Scientist: The target is an aminoglycoside phosphotransferase from Actinomycetes: MTIPDTWSRAVWRREAAPAIPSVQVTGGHMTSDGTRHHADYVGDSLWVVDYLPGRQLTREQATAAMRIAVAPERLEVDRWASLLGLTAAEARGFAELPVSA

The starting design is a nanobody: DVQLVESGGGSVQAGGSLRLSCAASGRTSSIANVAWFRQAPGKEREFVVAIRVSDGGTSYADSVKGRFTISVDNAKDTVYLQMNSLKPEDTAVYYCAAMLSVITSDGQNLYWGLGTQVTVSS

Modelled complex:
Amino acid sequence: MTIPDTWSRAVWRREAAPAIPSVQVTGGHMTSDGTRHHADYVGDSLWVVDYLPGRQLTREQATAAMRIAVAPERLEVDRWASLLGLTAAEARGFAELPVSA
Amino acid sequence: DVQLVESGGGSVQAGGSLRLSCAASGRTSSIANVAWFRQAPGKEREFVVAIRVSDGGTSYADSVKGRFTISVDNAKDTVYLQMNSLKPEDTAVYYCAAMLSVITSDGQNLYWGLGTQVTVSS
């Protein structure tokens, strides 16, 4: 079957939007199945994500950092990165570091 | 509270090599991660490579894997980027960035150098 002049517009419309990556919070720990990165609650409503050392984050910011760490390449992460004060490239770059032993 | 100075940039022909240096000064004992980013004219800045100082863990962008190598000389507080098999597409200003393990009094934990130009001719 040949798709004429409209096929380029139809192709990307049929691609399902990537699901928002899930993050689990249990006992002051944030994890996600798609990454070994994690965040830990440090009191006063603040969290620390392992790939952003020295940053005390709100829960929303820590959740964003975890979602970036597990996000597939095609998912745009600019809004989550901006919550961290980073560009998408910066946040993804640091999230690519392996978890330390 | 951390200063980063890149050096080693220049012009080379395709297939050539350059070694960039990122010398850190100030509160260097607090540096946890060091990364190189690059920005070509008219493009957004892109990630090249990062290293965690404590254990040497690294991650490379796909476009440079096998050609670029990051290393650290802790005695000199300097990070190196060895760039081999250079291509015209590698032409950019290269920036060193350091992420600290603490937030300074300015609320900063990410510091940037001013950049060094790399130009690769075909």
């Amino acid at each position: 079957m040949t798709i004429p002049d409209t096929w380029s517009r139809a192709v990307w419309r049929r691609e399902a939007a990537p699901a928002i990556p899930s993050v689990q919070v249990t006992g002051g720990h944030m994890t996600s199945d798609g990454t070994r990165h994690h965040a830990d609650y440090v009191g006063d409503s603040l969290w620390v994500v392992d790939y952003l050392p020295g940053r005390q984050l709100t829960r929303e910011q820590a959740t964003a950092a975890m979602r970036i760490a597990v996000a597939p390449e095609r998912l745009e992460v600019d809004r989550w990165a901006s919550l961290l004060g980073l560009t998408a490239a910066e946040a993804r770059g640091f999230a690519e570091l392996p978890v330390s032993a | 509270d951390v200063q980063l100075v890149e050096s080693g940039g220049g012009s080379v022909q395709a297939g050539g090599s350059l070694r960039l240096s990122c010398a850190a000064s100030g509160r260097t004992s607090s540096i946890a991660n060091v990364a190189w980013f690059r920005q070509a004219p008219g493009k957004e800045r892109e990630f090249v490579v990062a290293i965690r100082v404590s254990d040497g863990g690294t991650s490379y962008a796909d476009s440079v894997k096998g050609r670029f190598t990051i290393s650290v000389d802790n005695a000199k507080d300097t990070v190196y980027l060895q760039m081999n098999s250079l291509k015209p597409e590698d032409t950019a200003v290269y920036y060193c960035a350091a992420m600290l393990s603490v937030i300074t009094s300015d609320g900063q934990n990410l510091y940037w150098g001013l950049g060094t130009q790399v130009t690769v001719s075909s």

How does it sit on the target?

Colleague: With each chain numbered sequentially, the nanobody gathers N33, A35, F37, M99 and L110 around the target's helical F94. Its CDR3 lies along the target loop from L52 to R55, while R52 and S59 in CDR2 hydrogen-bond to the target backbone at P98 and E96. Framework residue R45 forms a salt bridge with target E90. All structures and binding effects here are computed estimates, with no experimental test behind them.

Scientist: What does I103L in the binder's CDR3 do?

Colleague: It is predicted to bind about the same. Isoleucine rests against target G54 and R55, and leucine keeps only the G54 contact. A similar hydrophobic side chain seems acceptable here, but the starting design stays the running best.

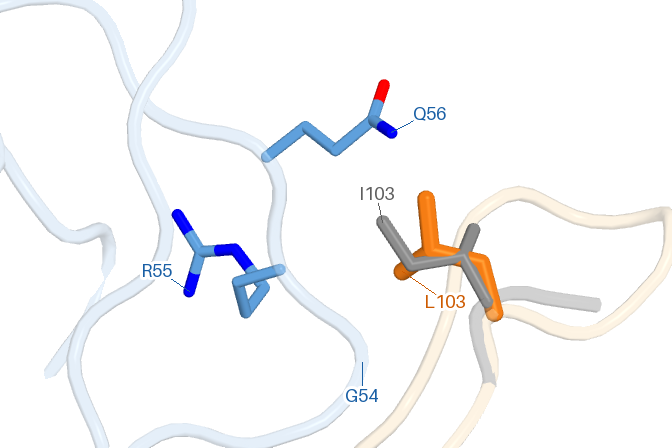
I103L beside target G54, R55 and Q56, with the old side chain gray, the new one orange and target residues blue. Dashes in these pictures mark polar contacts in a single prediction; only those that persist from model to model count as bonds in the text.

Scientist: And L110R, further along that loop?

Colleague: That design is predicted to bind far worse. Leucine lies against target F94, whereas the arginine variant has no reliable placement. A charged group is probably a poor partner for that nonpolar surface.

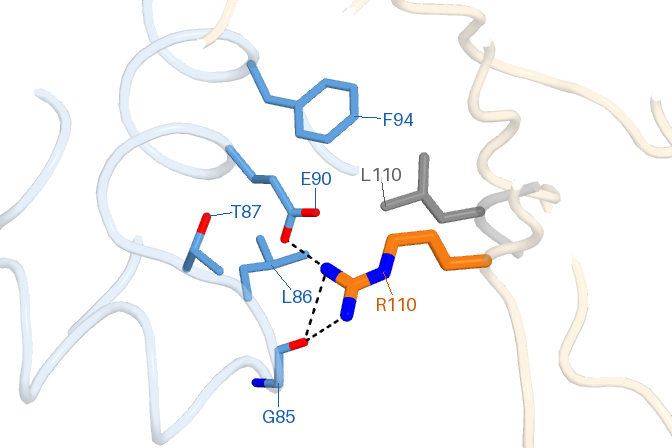
L110R near target L86, E90 and F94.

Scientist: How about S59Y in CDR2?

Colleague: It is predicted to bind worse. Tyrosine still touches target E96 but loses serine's hydrogen bond to its backbone, plausibly because the ring carries the hydroxyl too far out. Elsewhere, binder N109 loses its bond to the target P53 backbone and gains contact with G54.

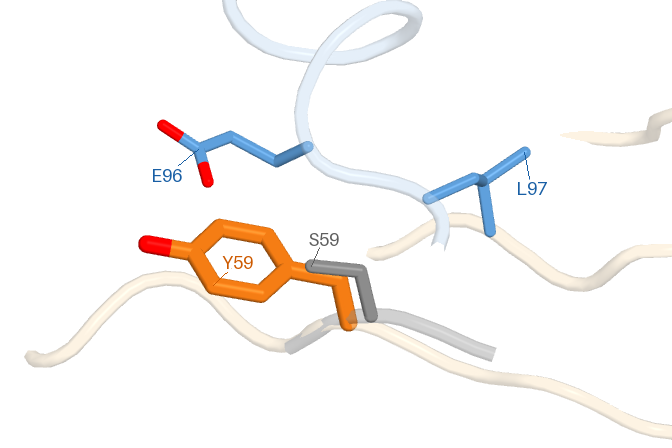
S59Y beside target E96 and L97.

Scientist: What about S59D at the same position?

Colleague: With aspartate, the nanobody is predicted to bind far worse, and its position on the target is uncertain. Aspartate lacks serine's hydrogen-donating hydroxyl, and its negative charge may also repel target E96.

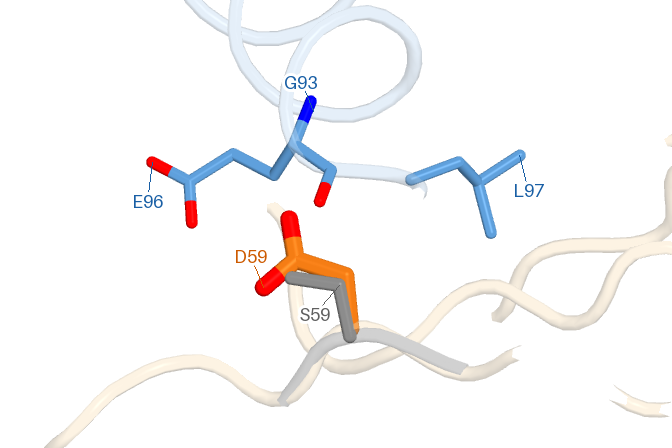
S59D laid onto the earlier design's pose, with target G93, E96 and L97.

Scientist: Suppose CDR2 takes I51F and D55S together.

Colleague: The pair is predicted to bind worse. Binder position 51 only grazes target L97 with either side chain, and serine gives up aspartate's faint contacts with target S100 and A101. Binder I103 and N109 actually gain contacts, with target Q56 and G54 respectively. The contacts don't explain the decline, and neither change can be singled out.

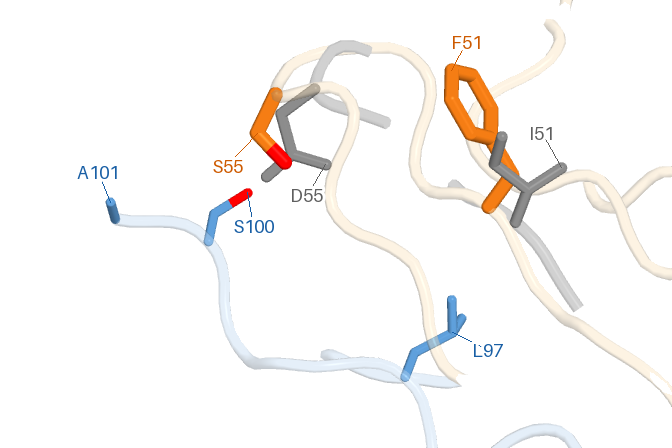
I51F and D55S with target L97, S100 and A101.

Scientist: And I51V combined with R52Q?

Colleague: This design is predicted to bind far worse, with no dependable arrangement of the complex. In the running best, I51 only brushes target L97, but R52 bonds to the target P98 backbone and leans on S100. Losing arginine's reach is a plausible cause, though the valine may contribute too.

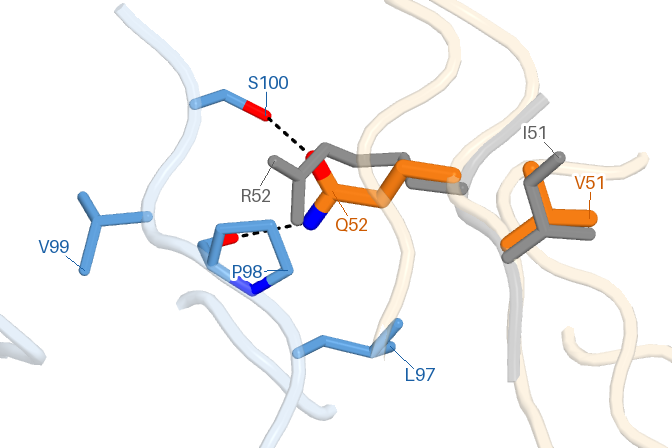
I51V and R52Q beside target L97 through S100.

Scientist: Back in CDR3, what happens with I103R?

Colleague: It is predicted to bind worse. Isoleucine's contacts with target G54 and R55 give way to glancing ones with G54 and Q56, although binder F47 gains contact with target E96. Since leucine is tolerated, the trouble may be a positive charge near target R55.

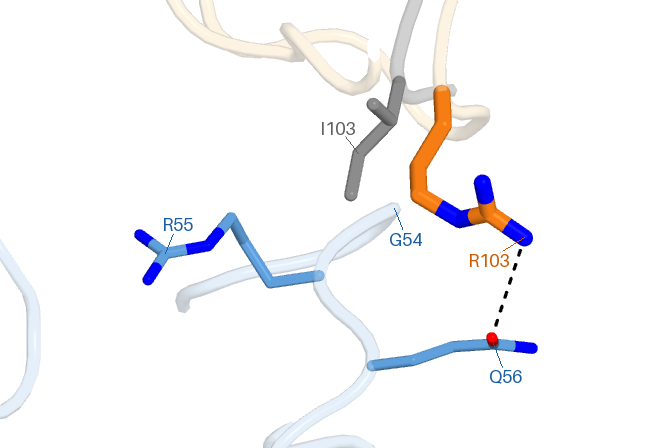
I103R next to target G54, R55 and Q56.

Scientist: What do S101V and L110G do together?

Colleague: They give a design that is predicted to bind far worse and cannot be placed with confidence. Binder S101 originally shares a backbone-to-backbone hydrogen bond with target G54, which a branched valine might disturb. Glycine removes the side chain that meets target F94. Either could be responsible.

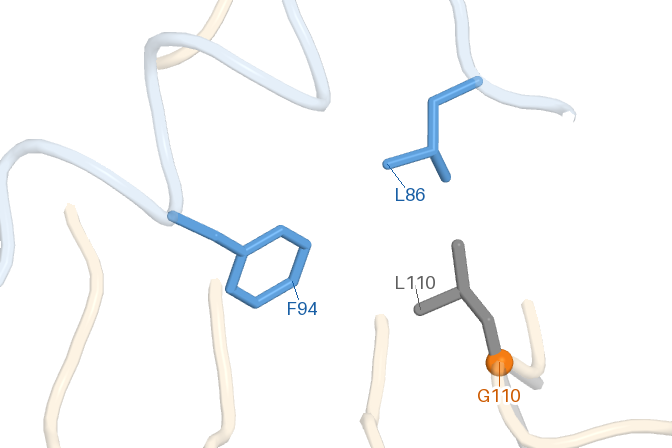
L110G laid onto the earlier design's pose, with target L86 and F94.

Scientist: How does V102I with L110I fare?

Colleague: That combination is predicted to bind worse. Binder position 102 skims target G54 before and after. At 110, leucine's solid contact with target F94 becomes a light touch on F94 and L86. This suggests that shape matters as well as hydrophobicity, although the two changes aren't separated.

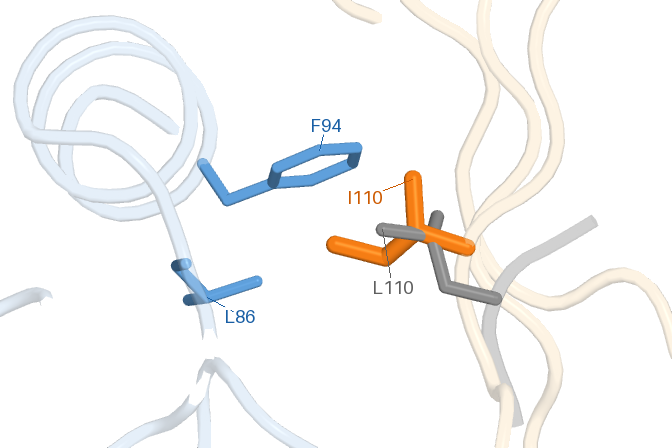
L110I beside target L86 and F94.

Scientist: What about M99R, near the start of CDR3?

Colleague: The arginine design is predicted to bind far worse. Methionine nestles among target L52, P53 and F94, and its replacement leaves no trustworthy pose. Burying a charge among those nonpolar residues is probably costly.

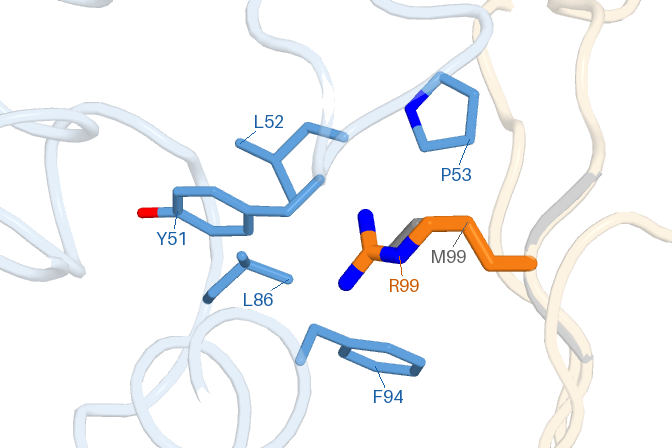
M99R laid onto the earlier design's pose, with target L52, P53 and F94.

Scientist: And T58S in CDR2?

Colleague: It is predicted to bind better, and becomes the running best. Serine keeps threonine's hydroxyl and drops its methyl group. Both make only marginal contact with target L97 and P98, so the contacts leave the gain unexplained.

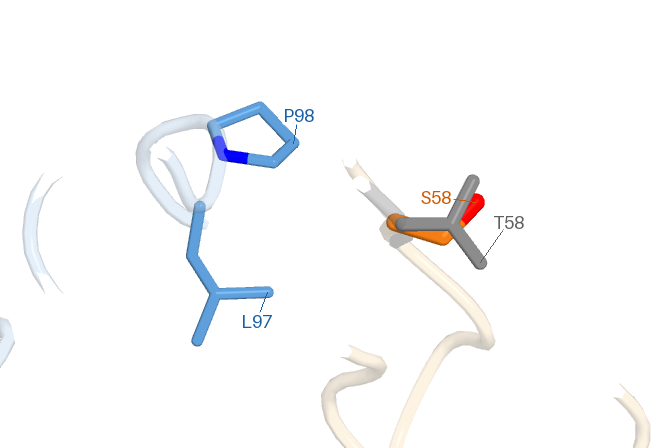
T58S near target L97 and P98.

Scientist: With T58S carried forward, what does N33Y in CDR1 do?

Colleague: This one is predicted to bind far worse. Asparagine fits against target F94 and L97, while the tyrosine design has no convincing placement. An aromatic ring might seem suited to those neighbors, but it may be too bulky and rigid for the space.

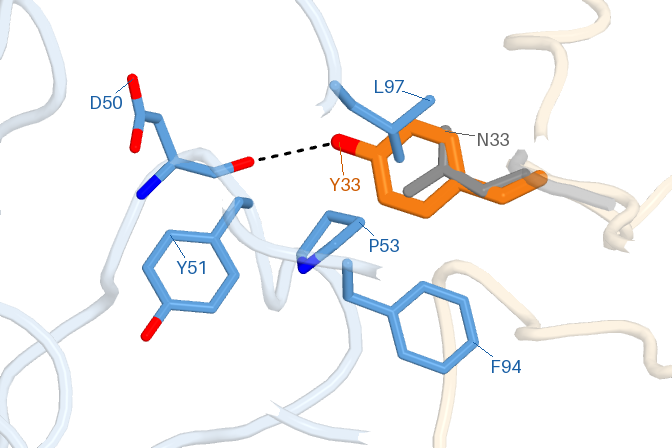
N33Y with target Y51, P53, F94 and L97.

Scientist: What comes of L110D?

Colleague: It is predicted to bind far worse, and how it would sit is unclear. Aspartate replaces a hydrophobic partner for target F94 with a negative charge. As both charges fare badly here, loss of the nonpolar contact is the simplest shared explanation.

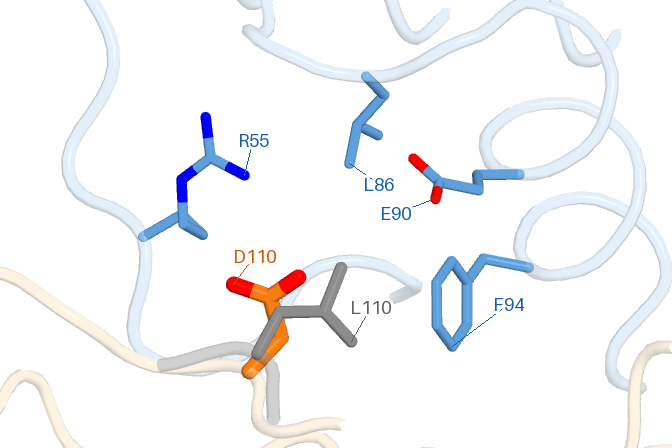
L110D with target R55, L86, E90 and F94.

Scientist: And S101I together with I103L?

Colleague: That pair is predicted to bind far worse. Binder position 101 loses its backbone bond to target G54 and merely brushes P53 and G54, while position 103 keeps its G54 contact. Because I103L alone is neutral in the starting design, S101I is the likelier cause. Like valine, isoleucine branches close to the backbone and may distort the loop.

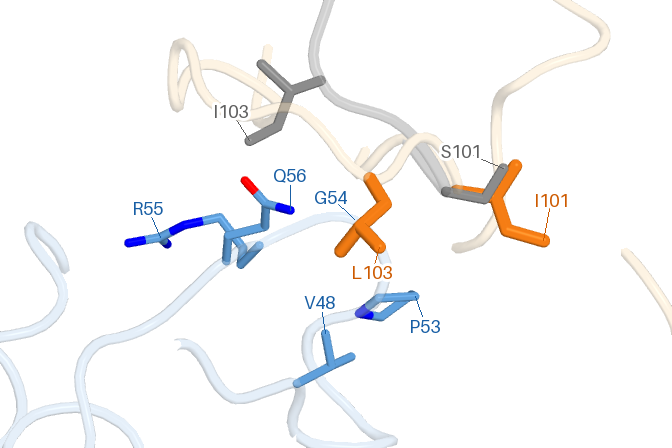
S101I and I103L near target P53, G54 and R55, with the old binder laid onto the new pose.

Scientist: How about N33Q?

Colleague: With glutamine, the nanobody is predicted to bind better. It keeps the contacts with target F94 and L97, adds P53, and hydrogen-bonds to the Y51 backbone. Binder A32 also meets target P53. The extra methylene seems to bring the amide within bonding reach without tyrosine's bulk. The running best now carries N33Q and T58S.

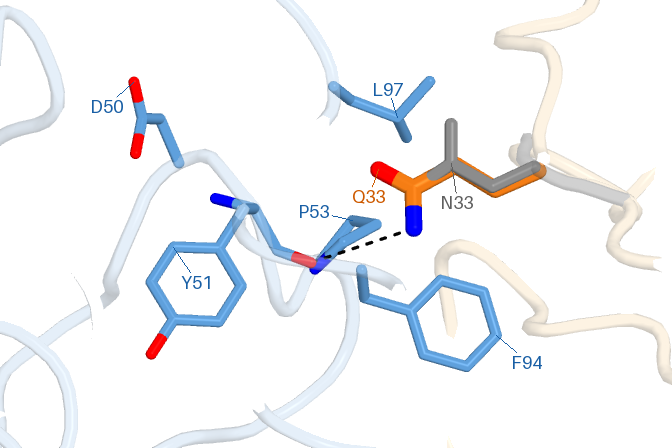
N33Q with target Y51, P53, F94 and L97.

Scientist: What does M99L do to that design?

Colleague: It is predicted to bind far worse. Leucine touches target L52, P53 and F94 just as methionine does, but binder Q33 loses contact with target P53 and F94, and binder A32 with P53. The shorter, branched side chain may unsettle the fit of neighboring CDR1.

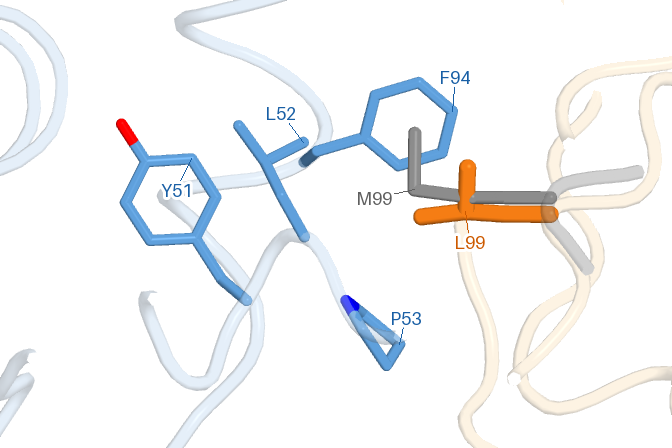
M99L among target Y51, L52, P53 and F94.

Scientist: And A35S in CDR1?

Colleague: The serine design is predicted to bind worse. Alanine's contact with target F94 fades, perhaps because a hydroxyl suits that nonpolar spot poorly. Binder Q33 also loses its bond to target Y51 and its F94 contact, and binder N109 loses a hydrogen bond to target R55.

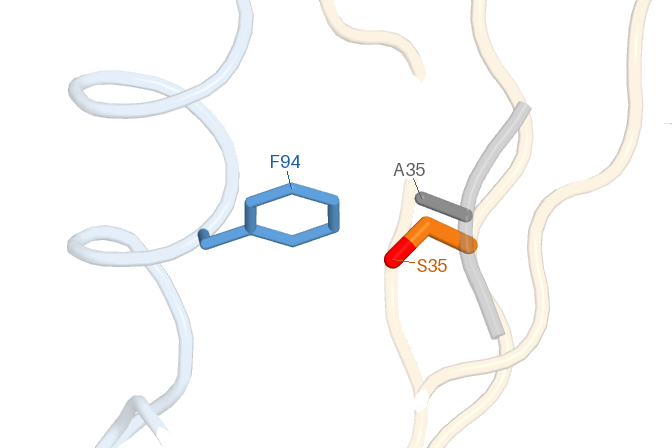
A35S beside target F94.

Scientist: What about Q108T in CDR3?

Colleague: It is predicted to bind about as well as the running best, which stays unchanged. Neither side chain makes lasting contact with the target. Binder N109 loses its bond to target R55 here too, apparently at little cost.

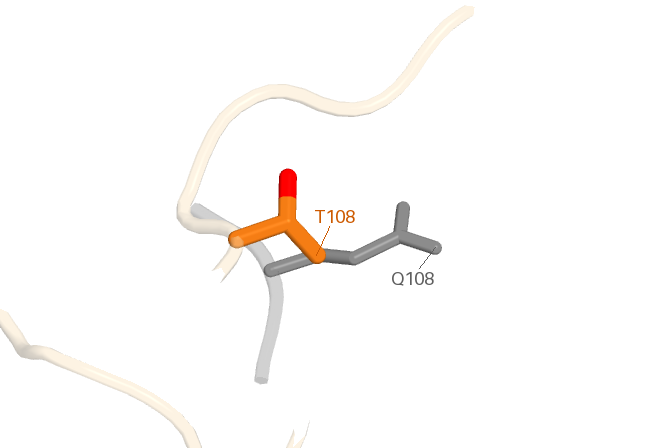
Q108T, with no target residue close enough to be drawn.

Scientist: How do S59T and M99W fare together?

Colleague: This design is predicted to bind better and becomes the running best. Threonine keeps the bond to the target E96 backbone and adds contact with L97. Tryptophan retains target L52, P53 and F94, reaches R55 and L86, and hydrogen-bonds to the P53 backbone. Binder L110 gains target E90, while binder A32 and I103 lose contact with target P53 and G54 respectively, and binder N109 loses its P53 bond. The broad indole may fill this site more fully, but neither change can take the credit alone.

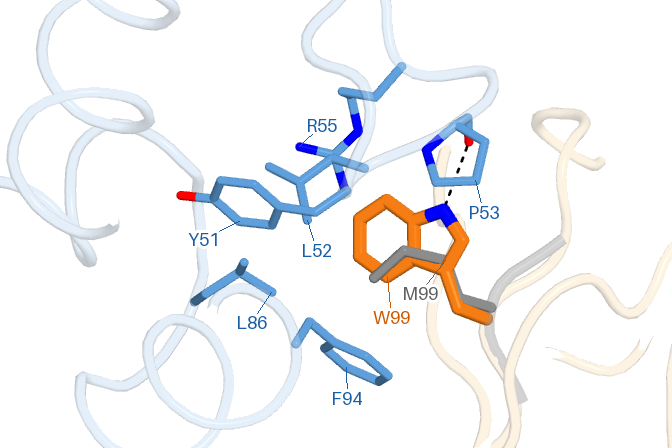
M99W among target L52, P53, R55, L86 and F94.

Scientist: Which design is best overall?

Colleague: The one carrying N33Q, T58S, S59T and M99W is predicted to bind far better than the start, with a confidently modeled interface. Its sequence is: DVQLVESGGGSVQAGGSLRLSCAASGRTSSIAQVAWFRQAPGKEREFVVAIRVSDGGSTYADSVKGRFTISVDNAKDTVYLQMNSLKPEDTAVYYCAAWLSVITSDGQNLYWGLGTQVTVSS

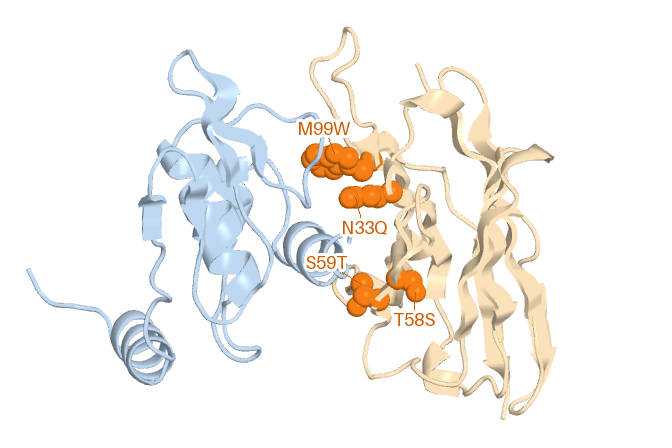
The final complex, with the target pale blue, the binder pale orange and side chains that differ from the start as orange spheres.

Scientist: So what does this target want from a binder?

Colleague: The predictions favor a close, largely nonpolar fit around target F94, with a small alanine at binder position 35, leucine at 110, and methionine or tryptophan at 99, the latter seen only alongside T59. Around that core, they favor hydrogen bonds to the target backbone, from glutamine at 33, arginine at 52 and a small hydroxyl side chain at 59. Serine is preferred at 58, for unclear reasons, and appears worth keeping at 101.

They disfavor arginine at binder positions 99, 103 and 110, aspartate at 59 and 110, tyrosine at 33 and 59, serine at 35, and probably branching near the backbone at 101. Even leucine at 99 is predicted to bind far worse, so a hydrophobic side chain seems to need a matching shape as well.